Interviewer: A glutamate sits midway along an exposed strand of this UTRA domain-containing protein, with an arginine nearby. How does the minibinder meet it?

The target is: MAEKQRRNDSIAYATARDPGQPDAWTAESQGRGSQRLTEVSEVAPPQEVATALAMTPDEKAVVRRRAVLLNDDVIELADSYYPLSVARGTALAEKRKIKGGAPTLLASLGYRATRLVEDVELREAHEAECAALALPAGSNVLTLLRATAGEDGTPYEVQFMVMKAPRRLHYEIEVD

The starting binder is: FELEVRVKFVDAPEEELEAAVEFLINFLFNEYGRNPDNREEVERAARRIRAALDEFMAEQRRRRGQ

Predicted complex (target, then binder):
Amino acid sequence: MAEKQRRNDSIAYATARDPGQPDAWTAESQGRGSQRLTEVSEVAPPQEVATALAMTPDEKAVVRRRAVLLNDDVIELADSYYPLSVARGTALAEKRKIKGGAPTLLASLGYRATRLVEDVELREAHEAECAALALPAGSNVLTLLRATAGEDGTPYEVQFMVMKAPRRLHYEIEVD
Amino acid sequence: FELEVRVKFVDAPEEELEAAVEFLINFLFNEYGRNPDNREEVERAARRIRAALDEFMAEQRRRRGQ
């Protein structure tokens, strides 16, 4: 059965199904949001990332670490990992903004998203996450680990995002 | 296009759990739902996430004797 819209603070979720409308969070943030690239380096990825990239323990990846800001407030920490075979010799491995964005660059290299697995957790923030997100100790965060695979089923990108506690958005759209 | 979403919760006030799922569902529609070819996959993921939340909240109530 198709999920029915919820009628509490979730009335705005009809906008998430309108192809011409951003969701309420995105609409609120896009006029005032920015991203800061904080690191690009070659690393041995954390085990969870290596597993999601189908990498062996001796393989390295390029990580691109970013902070996402809304009105000068850091609301998300985002790390993107690419196997060296994907990133080496490309703009993915350079400490500068990628012109046109990473998805366009990846598509030009032959990497087009066919299958995504997203592991999402609501959990207590670690001390470093609280500091980076300016959260009180004991706050929860929403984490998202996204593994993206192309047509051959080989993962080529893992993103790990830590997002500030969600807020409810409320607005109304035209439906039916 | 195939999308699989798996969700893990910790015990939290139900209003916080609801807000997190609301945010996640909006996030998925923003990321993928603008392309009508993805709509069915995103809607299926949203239904599974809601079911997982409902099951978790019921279990949380049982653990807390509520």

Designer: All the structures and outcomes here are computed predictions, and none is a measurement. That glutamate is target Glu118. The binder's strand pairs with the target's backbone from Thr114 to Leu122, while its first helix covers the neighboring hydrophobic surface and reaches target Arg146.

Interviewer: The first trial changes binder Lys8 to Asn and Arg39 to Asn. What happens?

Designer: Lys8 pairs with the target strand and rests against its Glu121, while Arg39, in the second helix, has no steady target contact. The pair is computed to be unfavorable, so the start remains the working design. Asn8 keeps the pairing and hydrogen-bonds to Glu121, so the contacts don't explain the setback.

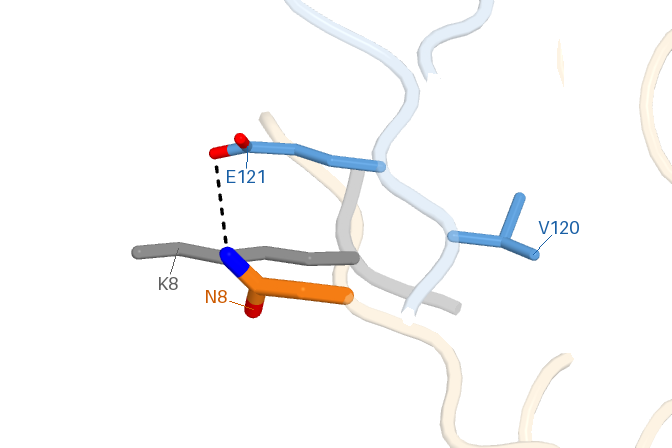
Lys8 to Asn beside target Val120 and Glu121, with the old side chain gray, the new one orange and target residues blue. Dashes in these pictures mark polar contacts in a single prediction; the text goes by what most predictions agree on, which may be fewer bonds.

Interviewer: What about Tyr32 to His?

Designer: From the first helix, Tyr32 lies against target Leu116 and Glu118 and hydrogen-bonds to Glu118 and Arg146. This mutation is computed to be favorable and is kept. His32 retains only the Glu118 bond. The binder shifts, its Val7 meeting target Val120 as its Val5 leaves Glu118. A smaller ring may let it settle better.

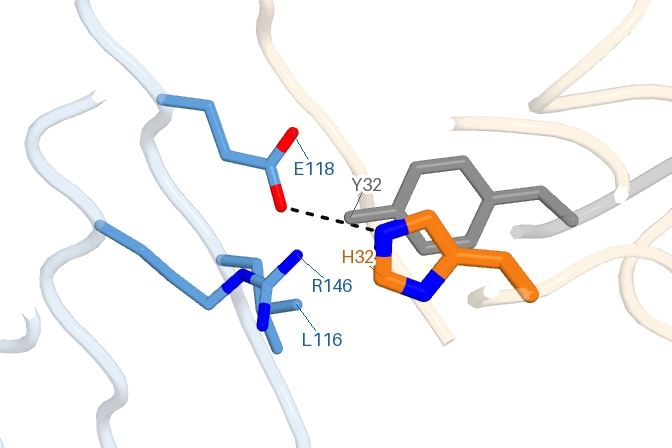
Tyr32 to His, with target Leu116, Glu118 and Arg146.

Interviewer: And Phe27 to His, Asn30 to Ala and Glu31 to Lys?

Designer: On that helix, Phe27 touches target Leu144 and Met163, Asn30 grazes target Ser29 and Gln30, and Glu31 forms a salt bridge with target Arg146. Together they are computed to be strongly unfavorable. His27 hydrogen-bonds to Arg146, but Lys31 brings a positive charge beside it. Repulsion is a plausible cause, though no mutation is isolated.

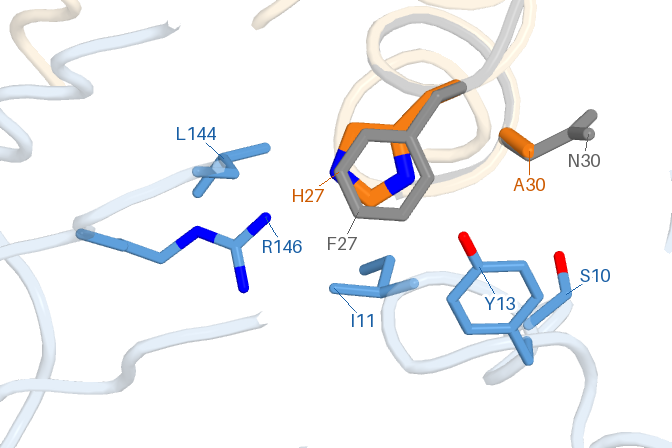
Phe27 to His and Asn30 to Ala near target Tyr13, Leu144 and Arg146, with the old binder overlaid on the new pose.

Interviewer: How does Leu24 to Ser fare?

Designer: Leu24 extends from the helix onto target Val120 and Leu142. The computed effect is strongly unfavorable. Serine hardly reaches either, probably leaving that hydrophobic patch poorly covered.

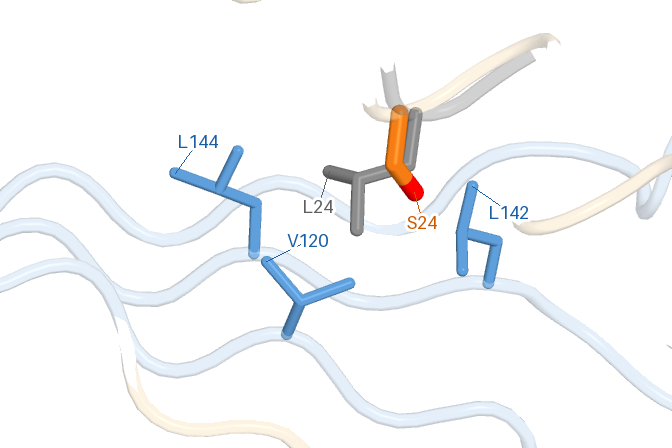
Leu24 to Ser, with target Val120, Leu142 and Leu144.

Interviewer: What of Glu22 to Val with His32 to Trp?

Designer: Glu22, also helical, brushes target Trp25, and His32 bonds to target Glu118. This trial is computed to be very unfavorable. Val22 has no lasting contact, and Trp32 leans on target Leu116 and Arg146 without the Glu118 bond. That fits a preference for a compact polar ring at 32, although Val22 may contribute.

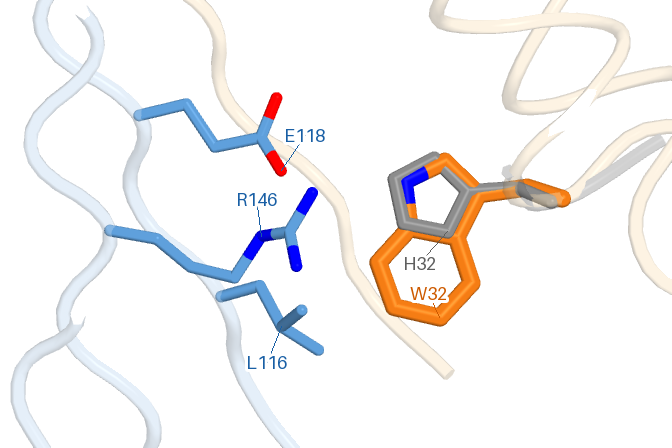
His32 to Trp near target Leu116, Glu118 and Arg146, with the old binder overlaid on the new pose.

Interviewer: And Val7 to Ala?

Designer: Val7, in the binder's strand, sits against target Val120. Trimming it is computed to be strongly unfavorable. Alanine only skims Val120 and is a poorer strand former, and either could matter.

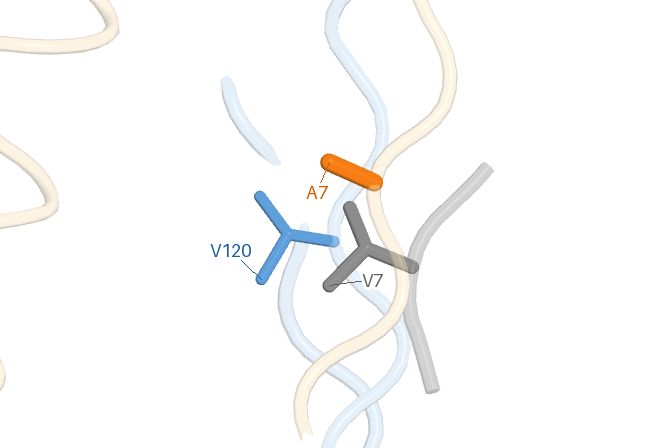
Val7 to Ala beside target Val120.

Interviewer: What comes of Arg6 to Lys and Glu16 to Ala?

Designer: Arg6 pairs with the target strand and forms a salt bridge with its Asp119, while Glu16, on the first helix, hydrogen-bonds to target Asn140. The computed result is unfavorable. Lys6 preserves arginine's contacts, whereas Ala16 loses Asn140, making that loss the likelier cause.

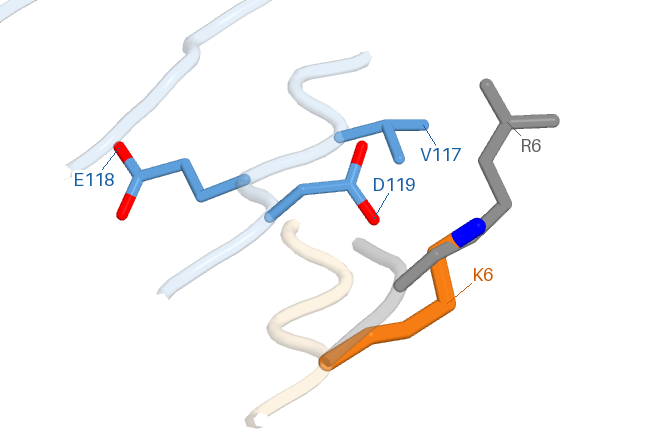
Arg6 to Lys, with target Val117, Glu118 and Asp119.

Interviewer: How about Phe23 to Ile?

Designer: This helix residue nestles among target Trp25, Leu142, Met163 and Pro166. Replacing it is computed to be unfavorable by a wide margin. Isoleucine touches only target Leu142 and Ala165, suggesting that the broad ring is needed to span this surface.

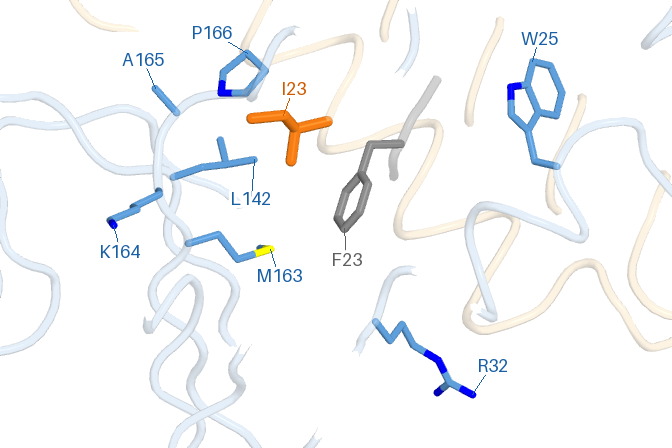
Phe23 to Ile among target Trp25, Leu142, Met163, Ala165 and Pro166.

Interviewer: And Phe1 to Trp with Phe27 to Arg?

Designer: Phe1, at the binder's tip, rests on target Leu116, and Phe27 on target Leu144 and Met163. The pair is computed to be favorable, and both enter the working design. Trp1 covers target Thr114 as well as Leu116. Arg27 keeps Met163 and gains a salt bridge with target Glu76. Either gain may offset the like charges now close together: binder Arg27 near target Arg146, and binder Glu31 near target Glu118.

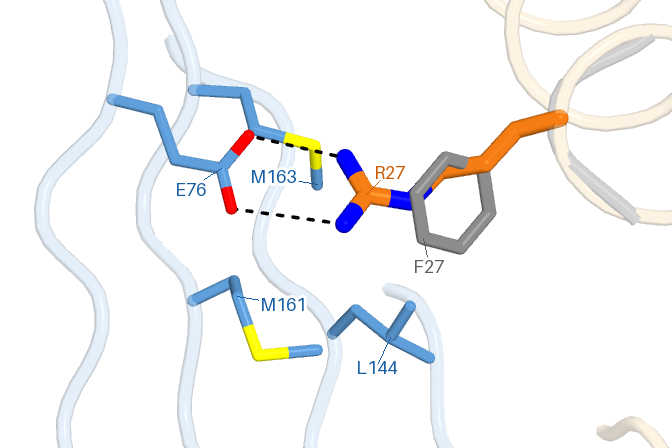
Phe27 to Arg near target Glu76, Leu144, Met161 and Met163, with the old binder overlaid on the new pose.

Interviewer: What do Val10 to Pro and Arg34 to Pro do?

Designer: Both lie in loops. Val10 makes a backbone hydrogen bond with target Leu122 and touches target Arg123, while Arg34 has no stable partner. The combination is computed to be strongly unfavorable, and the binder cannot be placed reliably. Proline lacks a backbone amide hydrogen, so Pro10 may disrupt the pairing, though either proline could distort the fold.

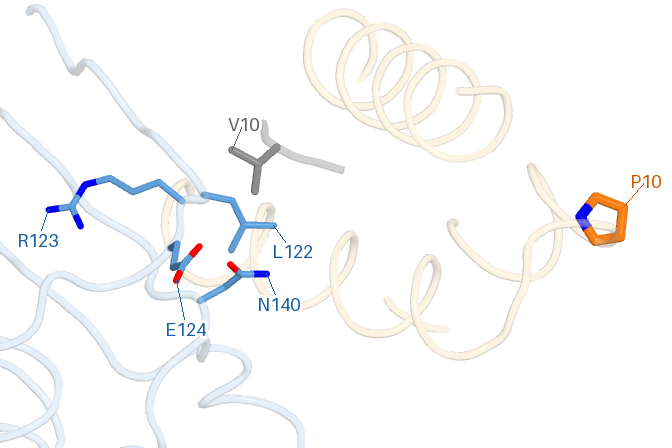
Val10 to Pro near target Leu122, Arg123 and Asn140, with the variant overlaid on the earlier design's pose.

Interviewer: What about Phe9 to Ile, Asn26 to Gly and Glu31 to Met?

Designer: Loop residue Phe9 grazes target Leu122. On the helix, Asn26 touches target Ser10, and Glu31 bridges to target Arg146. The set is computed to be very unfavorable. Ile9 loses contact, Gly26 brushes target Tyr13, and Met31 meets Arg146 without a charge. Binder Val10 also loses its backbone bond. The lost bridge, a frayed strand or a glycine-weakened helix could each contribute.

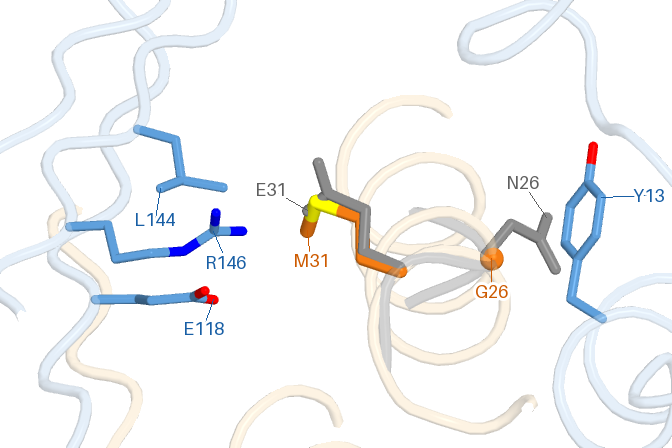
Asn26 to Gly and Glu31 to Met near target Tyr13, Glu118 and Arg146, with the old binder overlaid on the new pose.

Interviewer: And Leu3 to Tyr with Val5 to Asn?

Designer: Along the strand, Leu3 contacts target Leu116 and Glu118, while Val5 lightly touches target Glu118 and Val120. The outcome is computed to be strongly unfavorable. Tyr3 keeps its neighbors and adds a hydrogen bond to Glu118, which Asn5 still skims, so the contacts offer little explanation. Asparagine may suit the strand poorly.

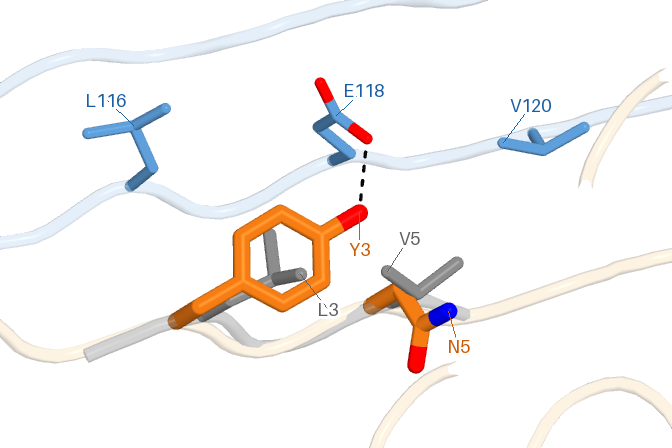
Leu3 to Tyr and Val5 to Asn, with target Leu116, Glu118 and Val120.

Interviewer: How does Asn26 to Ser compare?

Designer: Asn26 lies against target Ser10. The mutation is computed to be roughly neutral and is not kept. Ser26 merely brushes target Trp25, suggesting that the Ser10 contact matters little.

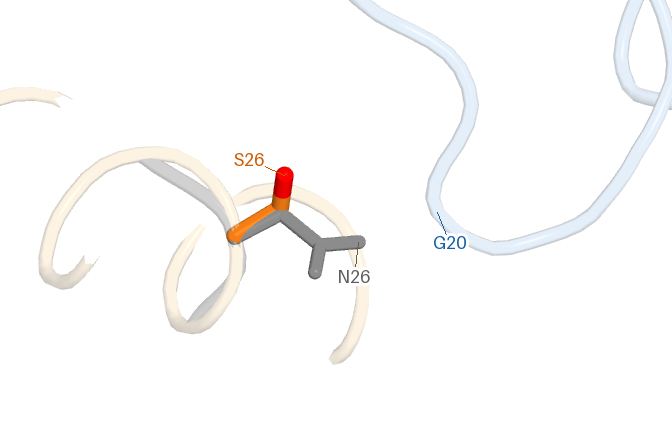
Asn26 to Ser with target Gly20, the old binder overlaid on the new pose.

Interviewer: What follows from Arg6 to Asn, Val10 to Asn and Ala52 to Thr?

Designer: Besides their backbone pairing, Arg6 bridges to target Asp119 and Val10 touches target Arg123. Ala52, in the second helix, has no steady target contact. The trio is computed to be favorable and is carried forward. The pairing survives, Asn6 hydrogen-bonds to Asp119, and Asn10 rests on target Leu122 and bonds to target Asn140. Thr52 stays off the interface. The added Asn140 bond may help, but the credit cannot be divided.

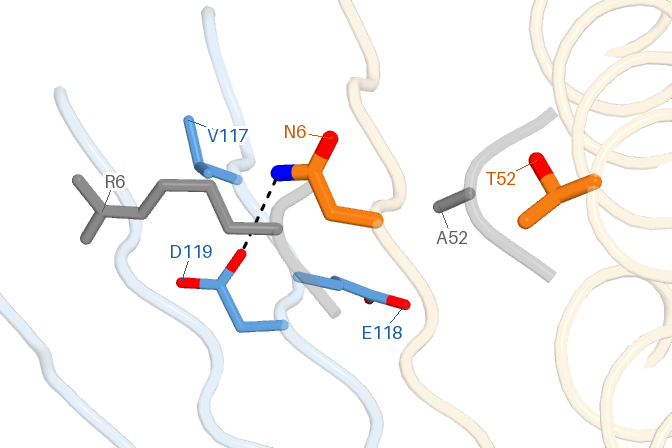
Arg6 to Asn and Ala52 to Thr, with target Val117, Glu118 and Asp119.

Interviewer: And Glu2 to Ala, Leu24 to His and Arg27 to Thr?

Designer: Strand residue Glu2 forms a salt bridge with target Arg115, Leu24 touches target Val120, and Arg27 engages target Glu76 and Met163. These mutations are computed to be unfavorable. Ala2 keeps only its backbone bonds, His24 still meets Val120, and Thr27 loses contact. The missing salt bridges are a plausible cause, alongside lost packing at binder Val5 and Val7.

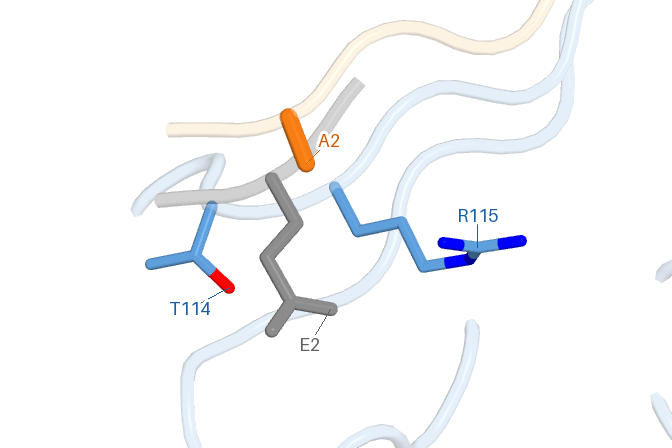
Glu2 to Ala beside target Thr114 and Arg115.

Interviewer: Which design comes out best overall?

Designer: It carries Phe1 to Trp, Arg6 to Asn, Val10 to Asn, Phe27 to Arg, Tyr32 to His and Ala52 to Thr. It is computed to be far more favorable than the start, with a confidently predicted interface.

Its sequence is: WELEVNVKFNDAPEEELEAAVEFLINRLFNEHGRNPDNREEVERAARRIRATLDEFMAEQRRRRGQ

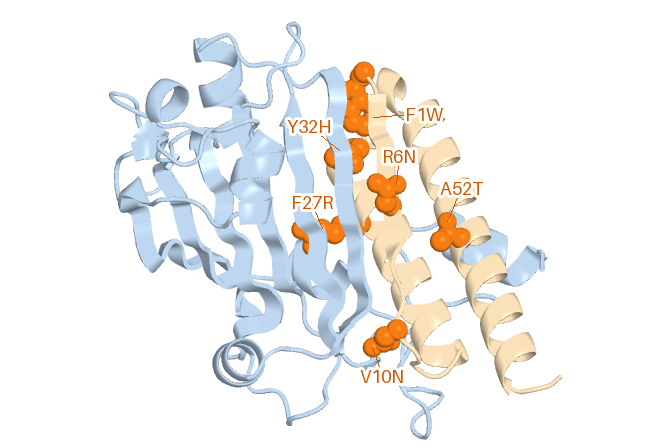
The final complex, with the target pale blue, the binder pale orange and side chains that differ from the start as orange spheres.

Interviewer: So what does this target want from a binder?

Designer: The predictions favor backbone pairing from binder positions 2 through 10 along target Thr114 to Leu122. Beside it they favor substantial hydrophobic side chains: Val7 and Leu24 on target Val120, and aromatic Phe23 on target Leu142 and Met163. At 32 they prefer a compact histidine bonded to target Glu118.

With less certainty, because these mutations come in groups, they favor a large ring at position 1 and matched polar partners: binder Glu2 for target Arg115, binder Arg27 for target Glu76, binder Glu31 for target Arg146, and binder Asn10 and Glu16 for target Asn140. They argue against shrinking the hydrophobic anchors, and probably against proline at 10, a positive charge at 31 or a bulky ring at 32.